The starting design was a 66-residue, three-helix minibinder that laid its first helix against a GerMN domain-containing protein from Thermomonosporaceae. All structures and effects here came from comparing computed models, not from measurement.

Target sequence: MRRPRGIAPIMVAALLAAGCGIRPTGVVGAGDRPTVGARTGPITVYLVQGDLLVQSVRPGLPGHPYHALTQLGMPPTAHERARGLHSEIPVRSIVARADRHRPDEVSFEVEGDMITLRGLRRRGWTRLAQGQVVCTAAAIPGIAQVTLLFDDGSGAFLVCDNFSDLLSGPA

Starting design: NPEYYYILALGYYIYYVLDGQTDITDEEVEVVEEIFRQAFKYTSDPQERRNLRKFYREFREVVERR

The two are predicted to dock like this:
Amino acid sequence: MRRPRGIAPIMVAALLAAGCGIRPTGVVGAGDRPTVGARTGPITVYLVQGDLLVQSVRPGLPGHPYHALTQLGMPPTAHERARGLHSEIPVRSIVARADRHRPDEVSFEVEGDMITLRGLRRRGWTRLAQGQVVCTAAAIPGIAQVTLLFDDGSGAFLVCDNFSDLLSGPA
Amino acid sequence: NPEYYYILALGYYIYYVLDGQTDITDEEVEVVEEIFRQAFKYTSDPQERRNLRKFYREFREVVERR
């Protein structure tokens, strides 16, 4: 029997993102929203506030949930920064394929319920940065575990719960 | 949500530019163009506007090479 009930920060983060003042219909009067039929599927990224990991829920393309990792490799939005969120991700991009030939690039592959990230330099990958990628990946539907492979040949098999001390502050 | 279109434009940039999906139809081009128009309309942050210009330029390169 699987034991997923100890990892429910996804539900809390979804509620927090909904509570951030985003109103799907409340902006219509302030600016015209096109009716061109674009569809979205929400994705979750983990950012940093102080010394803690905090979820941010964003629109994403339906059927492309792994874009959460690529978006995480980019700077936080102005709205996220206004909330006091930053990123400790120390690379310029996180990509699903390595064919772009960038030296400061992390790549990832998906195999079943596992995501493997490759090309992490030991220098610069703080525990918060590792938590950002591991928890962002684990928030993707169908992903249960994450492997980080560092450029020195070392690696770690991780789940978001390995960073649970960073997910909650003092009550 | 004023940043809805910025993030959605980023999503299409990832799909067509970073992921290299080059089979884009004229109808899909029109959808993405409208998303960028709205993103430029509602995005005021200078860094995000610079990012949008880069994303759109690279998207247009994909469209012109199809």

Helix 1 ran from target Thr77 and His79, past Pro59 and Met74, to Leu61 and His67. Binder Asp45 and Glu48 added a second foothold around target Ala78 and Arg81. Each mutant was compared with the parent sequence, the best design up to that point.

## Mutant 1

Aspartate went in place of Tyr4, tryptophan in place of Tyr5 and isoleucine in place of Gln38. The tyrosines had touched target Pro59 and Arg33 respectively; Gln38 had no steady partner. Predicted binding was essentially unaffected. Asp4 still met target Pro59 and Trp5 moved to Val36, suggesting that neither tyrosine was essential.

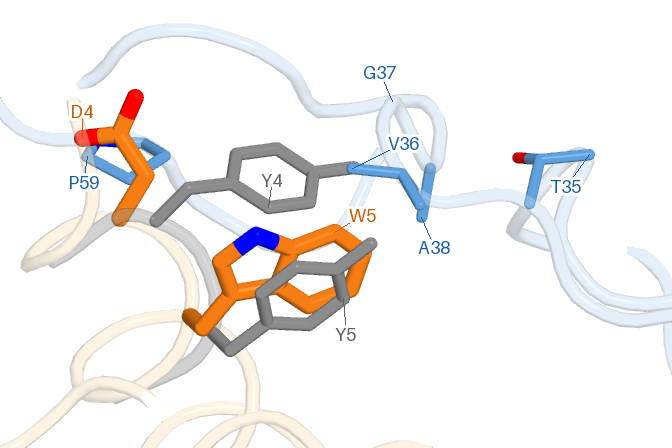
Binder Trp5 and Asp4 near target Val36 and Pro59, with old side chains gray, new ones orange and target residues blue. Only one of the repeated predictions is pictured each time, with dashes for its possible hydrogen bonds; the description keeps to bonds found in a majority of the models.

## Mutant 2

Histidine replaced Lys41, tyrosine Asp45 and isoleucine Gln47. Only the loop residue Asp45 had held the target steadily, touching Ala78 and salt-bridging Arg81. These substitutions weakened the modelled interaction. Tyr45 kept target Ala78 but could not pair charges with Arg81, a likely cost.

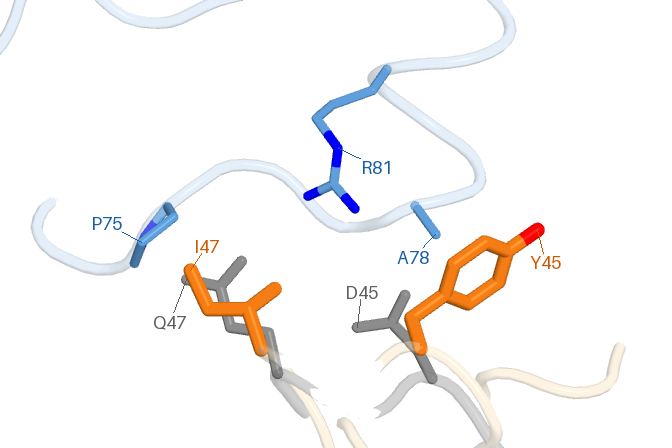
Binder Tyr45 and Ile47 near target Pro75, Ala78 and Arg81.

## Mutant 3

Alanine stood in place of Glu3, aspartate of Tyr6 and leucine of the noncontacting Glu34. Glu3 had hydrogen-bonded to target Thr77 and the His79 backbone, while Tyr6 leaned on that threonine. The binder showed a large loss in predicted affinity. It could not be placed reliably, perhaps because two contacts with target Thr77 changed together.

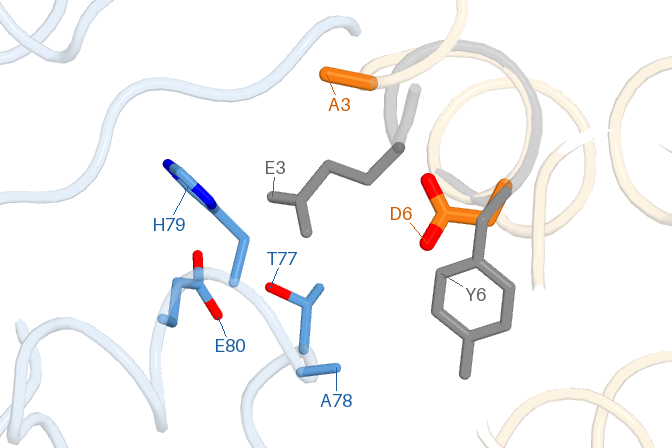
Binder Ala3 and Asp6, overlaid on the parent pose, near target Thr77 and His79.

## Mutant 4

Asparagine replaced Tyr6, leucine the noncontacting Tyr13 and phenylalanine Glu48. Tyr6 and Glu48 had both touched target Thr77, the glutamate also bonding to the Ala78 backbone. Interaction was strongly disfavoured in the model. With no dependable pose, damage to this patch remained only a guess.

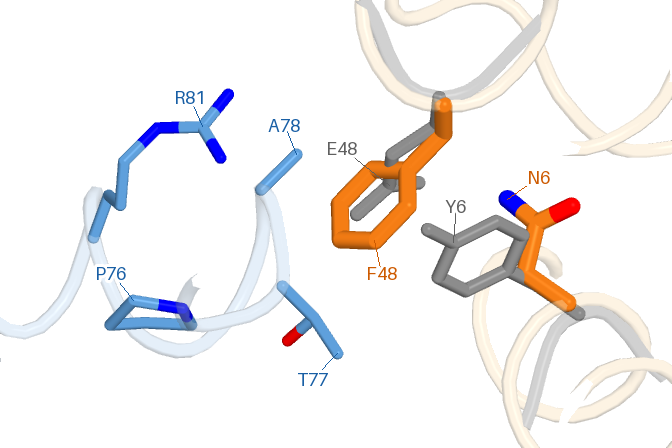
Binder Phe48 and Asn6, overlaid on the parent pose, near target Thr77 and Ala78.

## Mutant 5

Along helix 1, leucine replaced Ile7, glutamine Leu10 and glutamate Asp19. Ile7 had lain against target Arg58, Pro59 and Thr77, and Leu10 against target Gln71 and Met74; Asp19 had bonded to target His67 and Arg97. According to the prediction, the binder held the target better, and this became the parent sequence. Leu7 kept its neighbours and added a backbone hydrogen bond to target Gln71. Since the other two positions lost contacts, helix-friendly leucine may have improved the seating.

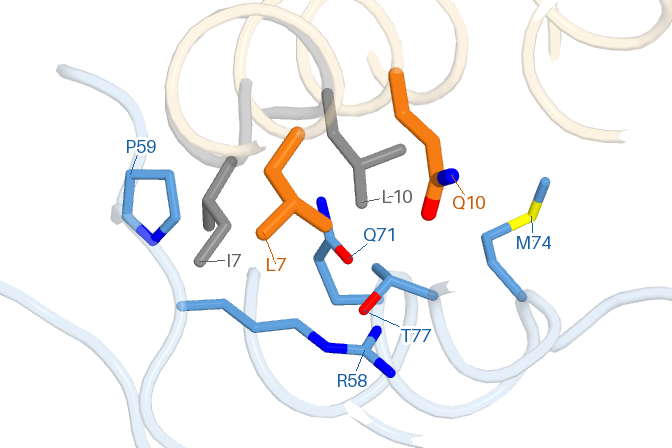
Binder Leu7 and Gln10 near target Pro59, Gln71 and Met74.

## Mutant 6

Alanine went in place of Tyr6, glutamine of the noncontacting Glu28 and methionine of Phe55. Tyr6 had grazed target Thr77, and Phe55, on helix 3, had rested on target Met74. Predicted binding suffered badly. Both contacts vanished, as did the second foothold's bonds to target Ala78 and Arg81, so the aromatic rings may have supported the pose.

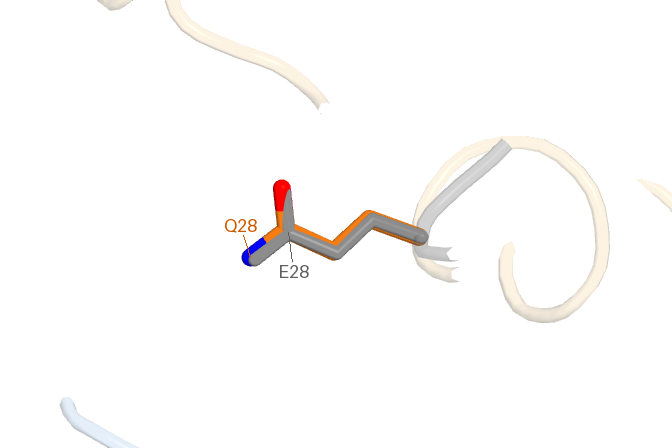
Glutamine in place of binder Glu28, with no target residue close enough to draw.

## Mutant 7

Asparagine replaced Glu3, phenylalanine Leu18 and leucine Gln21. Glu3 had bonded to target Thr77, Ala78 and His79; the others only brushed the surface. The substitutions weakened the computed interaction. Of those three target partners, the shorter Asn3 retained only Thr77, and Phe18's packing against target Ser93 and Val95 apparently did not compensate.

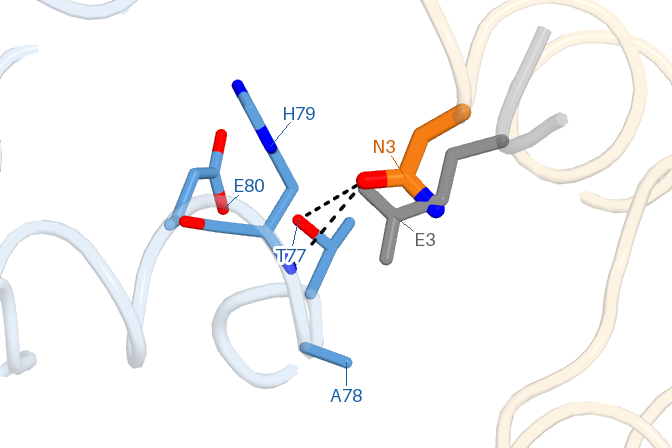
Binder Asn3 near target Thr77, Ala78 and His79.

## Mutant 8

Phenylalanine stood in place of Tyr13, glutamine of the noncontacting Glu28 and arginine of Glu48. Tyr13 had touched target Met74, and Glu48 the backbone of target Ala78. Expected affinity fell far below that of the parent sequence. Arg48 sat near target Arg81, and repulsion plausibly helped shift the binder, whose Glu3 also lost hydrogen bonds.

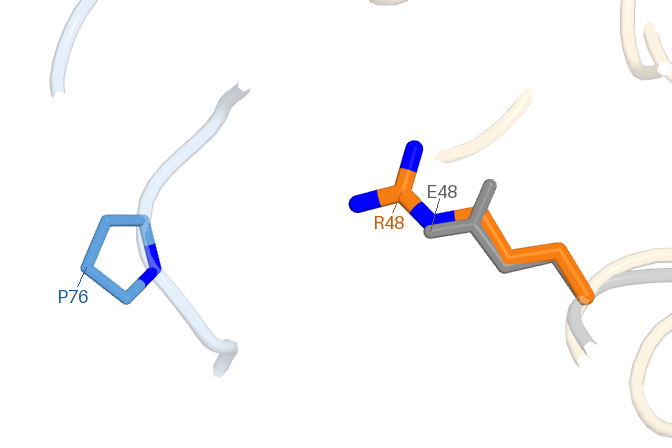
Binder Arg48 near target Pro76.

## Mutant 9

Threonine replaced Gln10, valine Tyr12 and glutamine the noncontacting Val17. The first two had touched target Met74 and Leu61 respectively. The modelled interaction was heavily disfavoured. Thr10 gained a hydrogen bond to target Gln71, but Val12 fell short of target Leu61. Two new beta-branched residues may also have strained the helix.

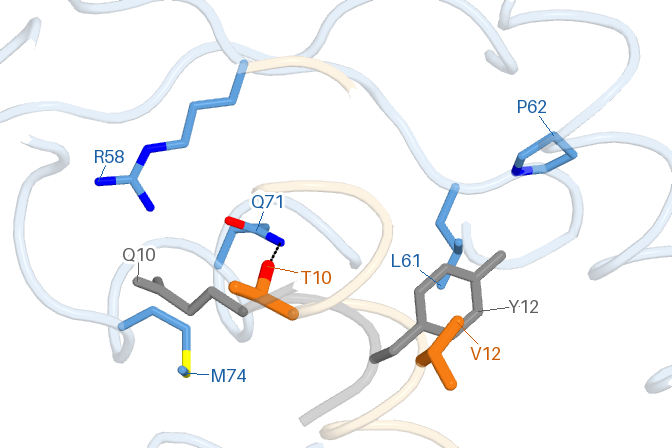
Binder Thr10 and Val12 near target Leu61, Gln71 and Met74.

## Mutant 10

Aspartate replaced Tyr4, asparagine Tyr5 and histidine Leu7. Tyr4 and Leu7 had shared target Pro59, while Tyr5 grazed target Val36. The prediction made this binder much worse at holding the target. His7 bonded to target Arg58, but Glu3 lost its bonds to the target backbone, possibly because the helix moved.

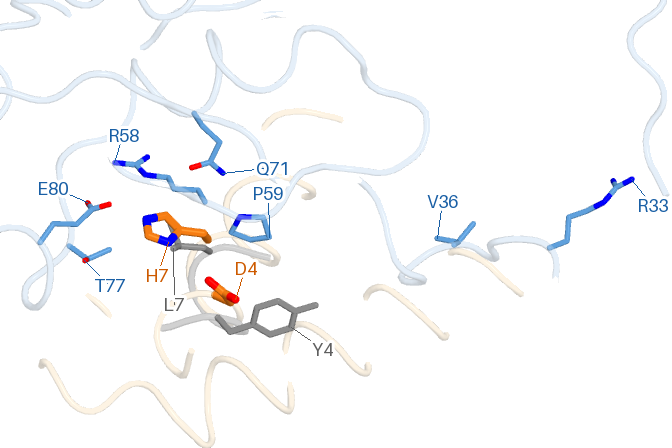
Binder His7 and Asp4 near target Arg58, Pro59 and Thr77.

## Mutant 11

Leucine went in place of Gln10, aspartate of Gly11 and asparagine of Gln21. Gln10 had touched target Met74, Gly11 had scarcely reached target Leu61, His67 and Gln71, and Gln21 had skimmed target Arg97. Predicted binding improved, making this the parent sequence. Asp11 settled against target Gly60 and Leu61 and hydrogen-bonded to His67 and Gln71, while binder Leu10 regained target Gln71. Glycine has no side chain, so aspartate probably filled a polar gap, although its effect was not isolated.

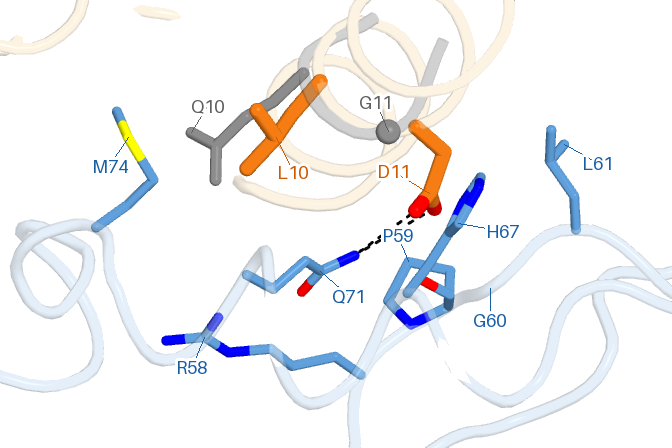
Binder Asp11 and Leu10 near target Leu61, His67, Gln71 and Met74.

## Mutant 12

Isoleucine replaced Leu10, phenylalanine Asp11 and tyrosine Glu19. Both acids had bonded to target His67, and Leu10 and Asp11 had met target Gln71. The substitutions greatly weakened the predicted interaction. Tyr19 found target Thr70 and Ala96, but Phe11 offered only packing, probably a poor exchange for hydrogen bonds.

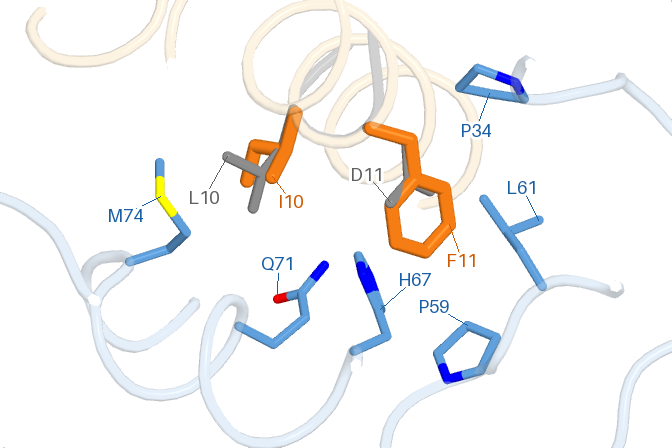
Binder Phe11 and Ile10 near target Leu61, His67 and Met74.

## Mutant 13

Glutamate stood in place of Leu7, serine of Asp11 and histidine of Glu48. Leu7 and Glu48 had touched target Thr77, while Asp11 bridged target His67 and Gln71. The binder showed a steep loss in computed affinity. Ser11 bonded only to target Gln71, and Glu7 approached the like-charged target Glu80; either could have hurt.

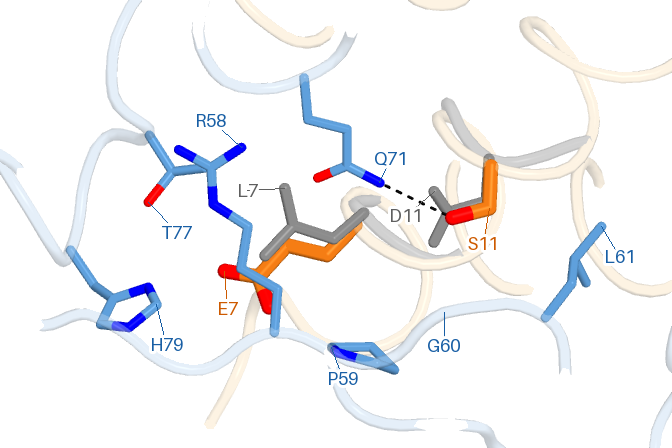
Binder Glu7 and Ser11 near target Arg58, Gln71 and His79.

## Mutant 14

Serine replaced Glu3, asparagine Leu7 and glutamine Leu10. The first two had shared target Thr77, and Leu10 had touched target Gln71 and Met74. The modelled interaction was about the same. Ser3 made no hydrogen bond, Asn7 left target Thr77 and Gln10 left target Gln71. New packing by binder Tyr13 and Ile14 against target Met74 may have compensated.

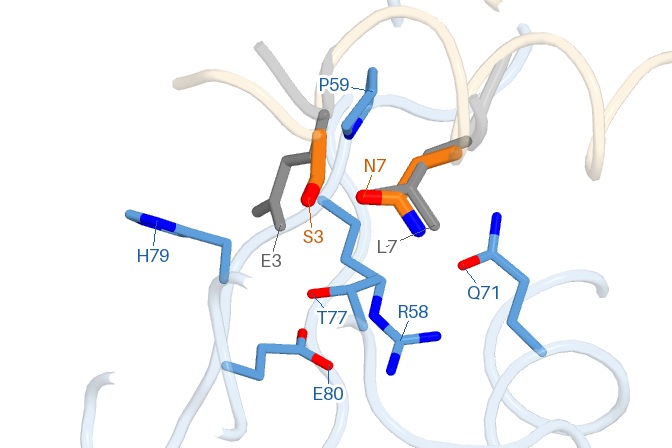
Binder Asn7 and Ser3 near target Arg58, Pro59 and Thr77.

## Mutant 15

Isoleucine replaced Tyr4, serine Leu10 and leucine Asp45, whose target partners had included Thr40, Gln71 and Arg81 respectively. The binder was predicted to hold the target far less well. Those contacts disappeared, along with Asp11's bond to target His67. The missing salt bridge was again a plausible contributor.

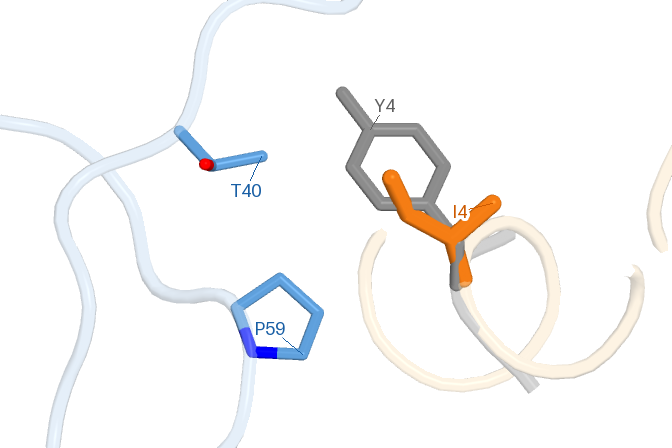
Binder Ile4 near target Thr40 and Pro59.

## Mutant 16

Histidine went in place of Asp11, tyrosine of Ile24 and methionine of Val31. Asp11 had bridged target His67 and Gln71, Ile24 had grazed target Arg33, and Val31 had touched target Val36. Predicted binding hardly changed, and the parent sequence stayed. His11 kept both hydrogen bonds and added one to the backbone of target Pro59, suggesting that bonding mattered more than negative charge.

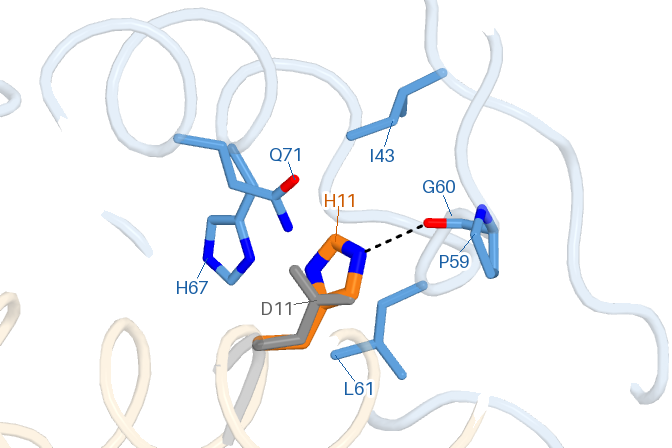
Binder His11 near target Pro59, His67 and Gln71.

## Mutant 17

Leucine replaced Asp11, phenylalanine Tyr12 and isoleucine the noncontacting Val17. Asp11 and Tyr12 had both lain against target Leu61. The substitutions weakened the computed interaction. Phe12 lost that contact, while Leu11 kept it but lacked hydrogen bonds, again hinting that packing alone was insufficient there.

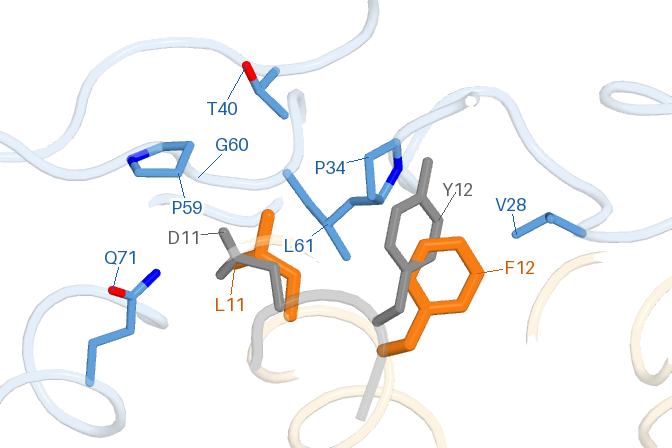
Binder Leu11 and Phe12 near target Pro34, Gly60 and Leu61.

## Mutant 18

Alanine stood in place of Leu7, glutamine of Asn21 and tryptophan of Phe55. Leu7 had spanned target Arg58, Pro59 and Thr77, Asn21 had brushed target Gly29, and Phe55 had met target Met74. Expected affinity dropped sharply. Ala7 reached only target Pro59 and the others made no lasting contact, so lost packing was the likely cause.

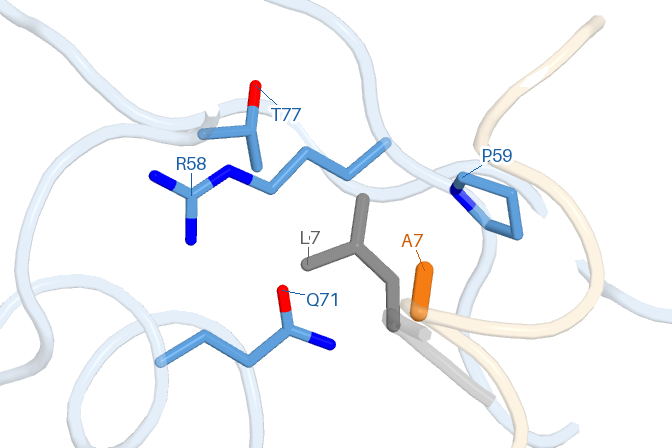
Binder Ala7 near target Arg58, Pro59 and Thr77.

## What the target wanted

The best design was mutant 11, predicted to bind far better than the start. It carried leucine in place of Ile7, aspartate of Gly11, glutamate of Asp19 and asparagine of Gln21, with Leu10 restored.

Final design: NPEYYYLLALDYYIYYVLEGNTDITDEEVEVVEEIFRQAFKYTSDPQERRNLRKFYREFREVVERR

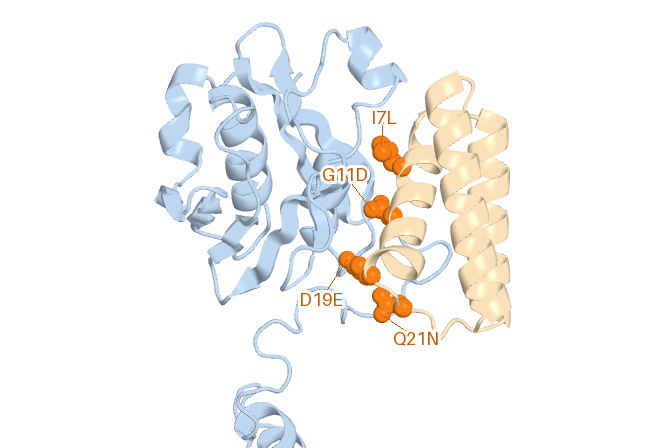
The final complex, with the target pale blue, the binder pale orange and side chains that differ from the start as orange spheres.

Because substitutions came in groups, each positional preference was an inference. On helix 1, the predictions favoured leucine at position 7 against target Arg58, Pro59 and Thr77, leucine or glutamine at 10 against target Met74, and aspartate or histidine at 11 bonding to both target His67 and Gln71. They also favoured keeping the binder's aromatic Tyr6, Tyr12 and Phe55, and its acidic Asp45 and Glu48 beside target Ala78 and Arg81.

The changes to avoid, by the same predictions, were alanine, histidine or glutamate at binder position 7, serine or beta-branched residues at 10, serine or hydrophobic residues at 11, and removal or reversal of the negative charge facing target Arg81.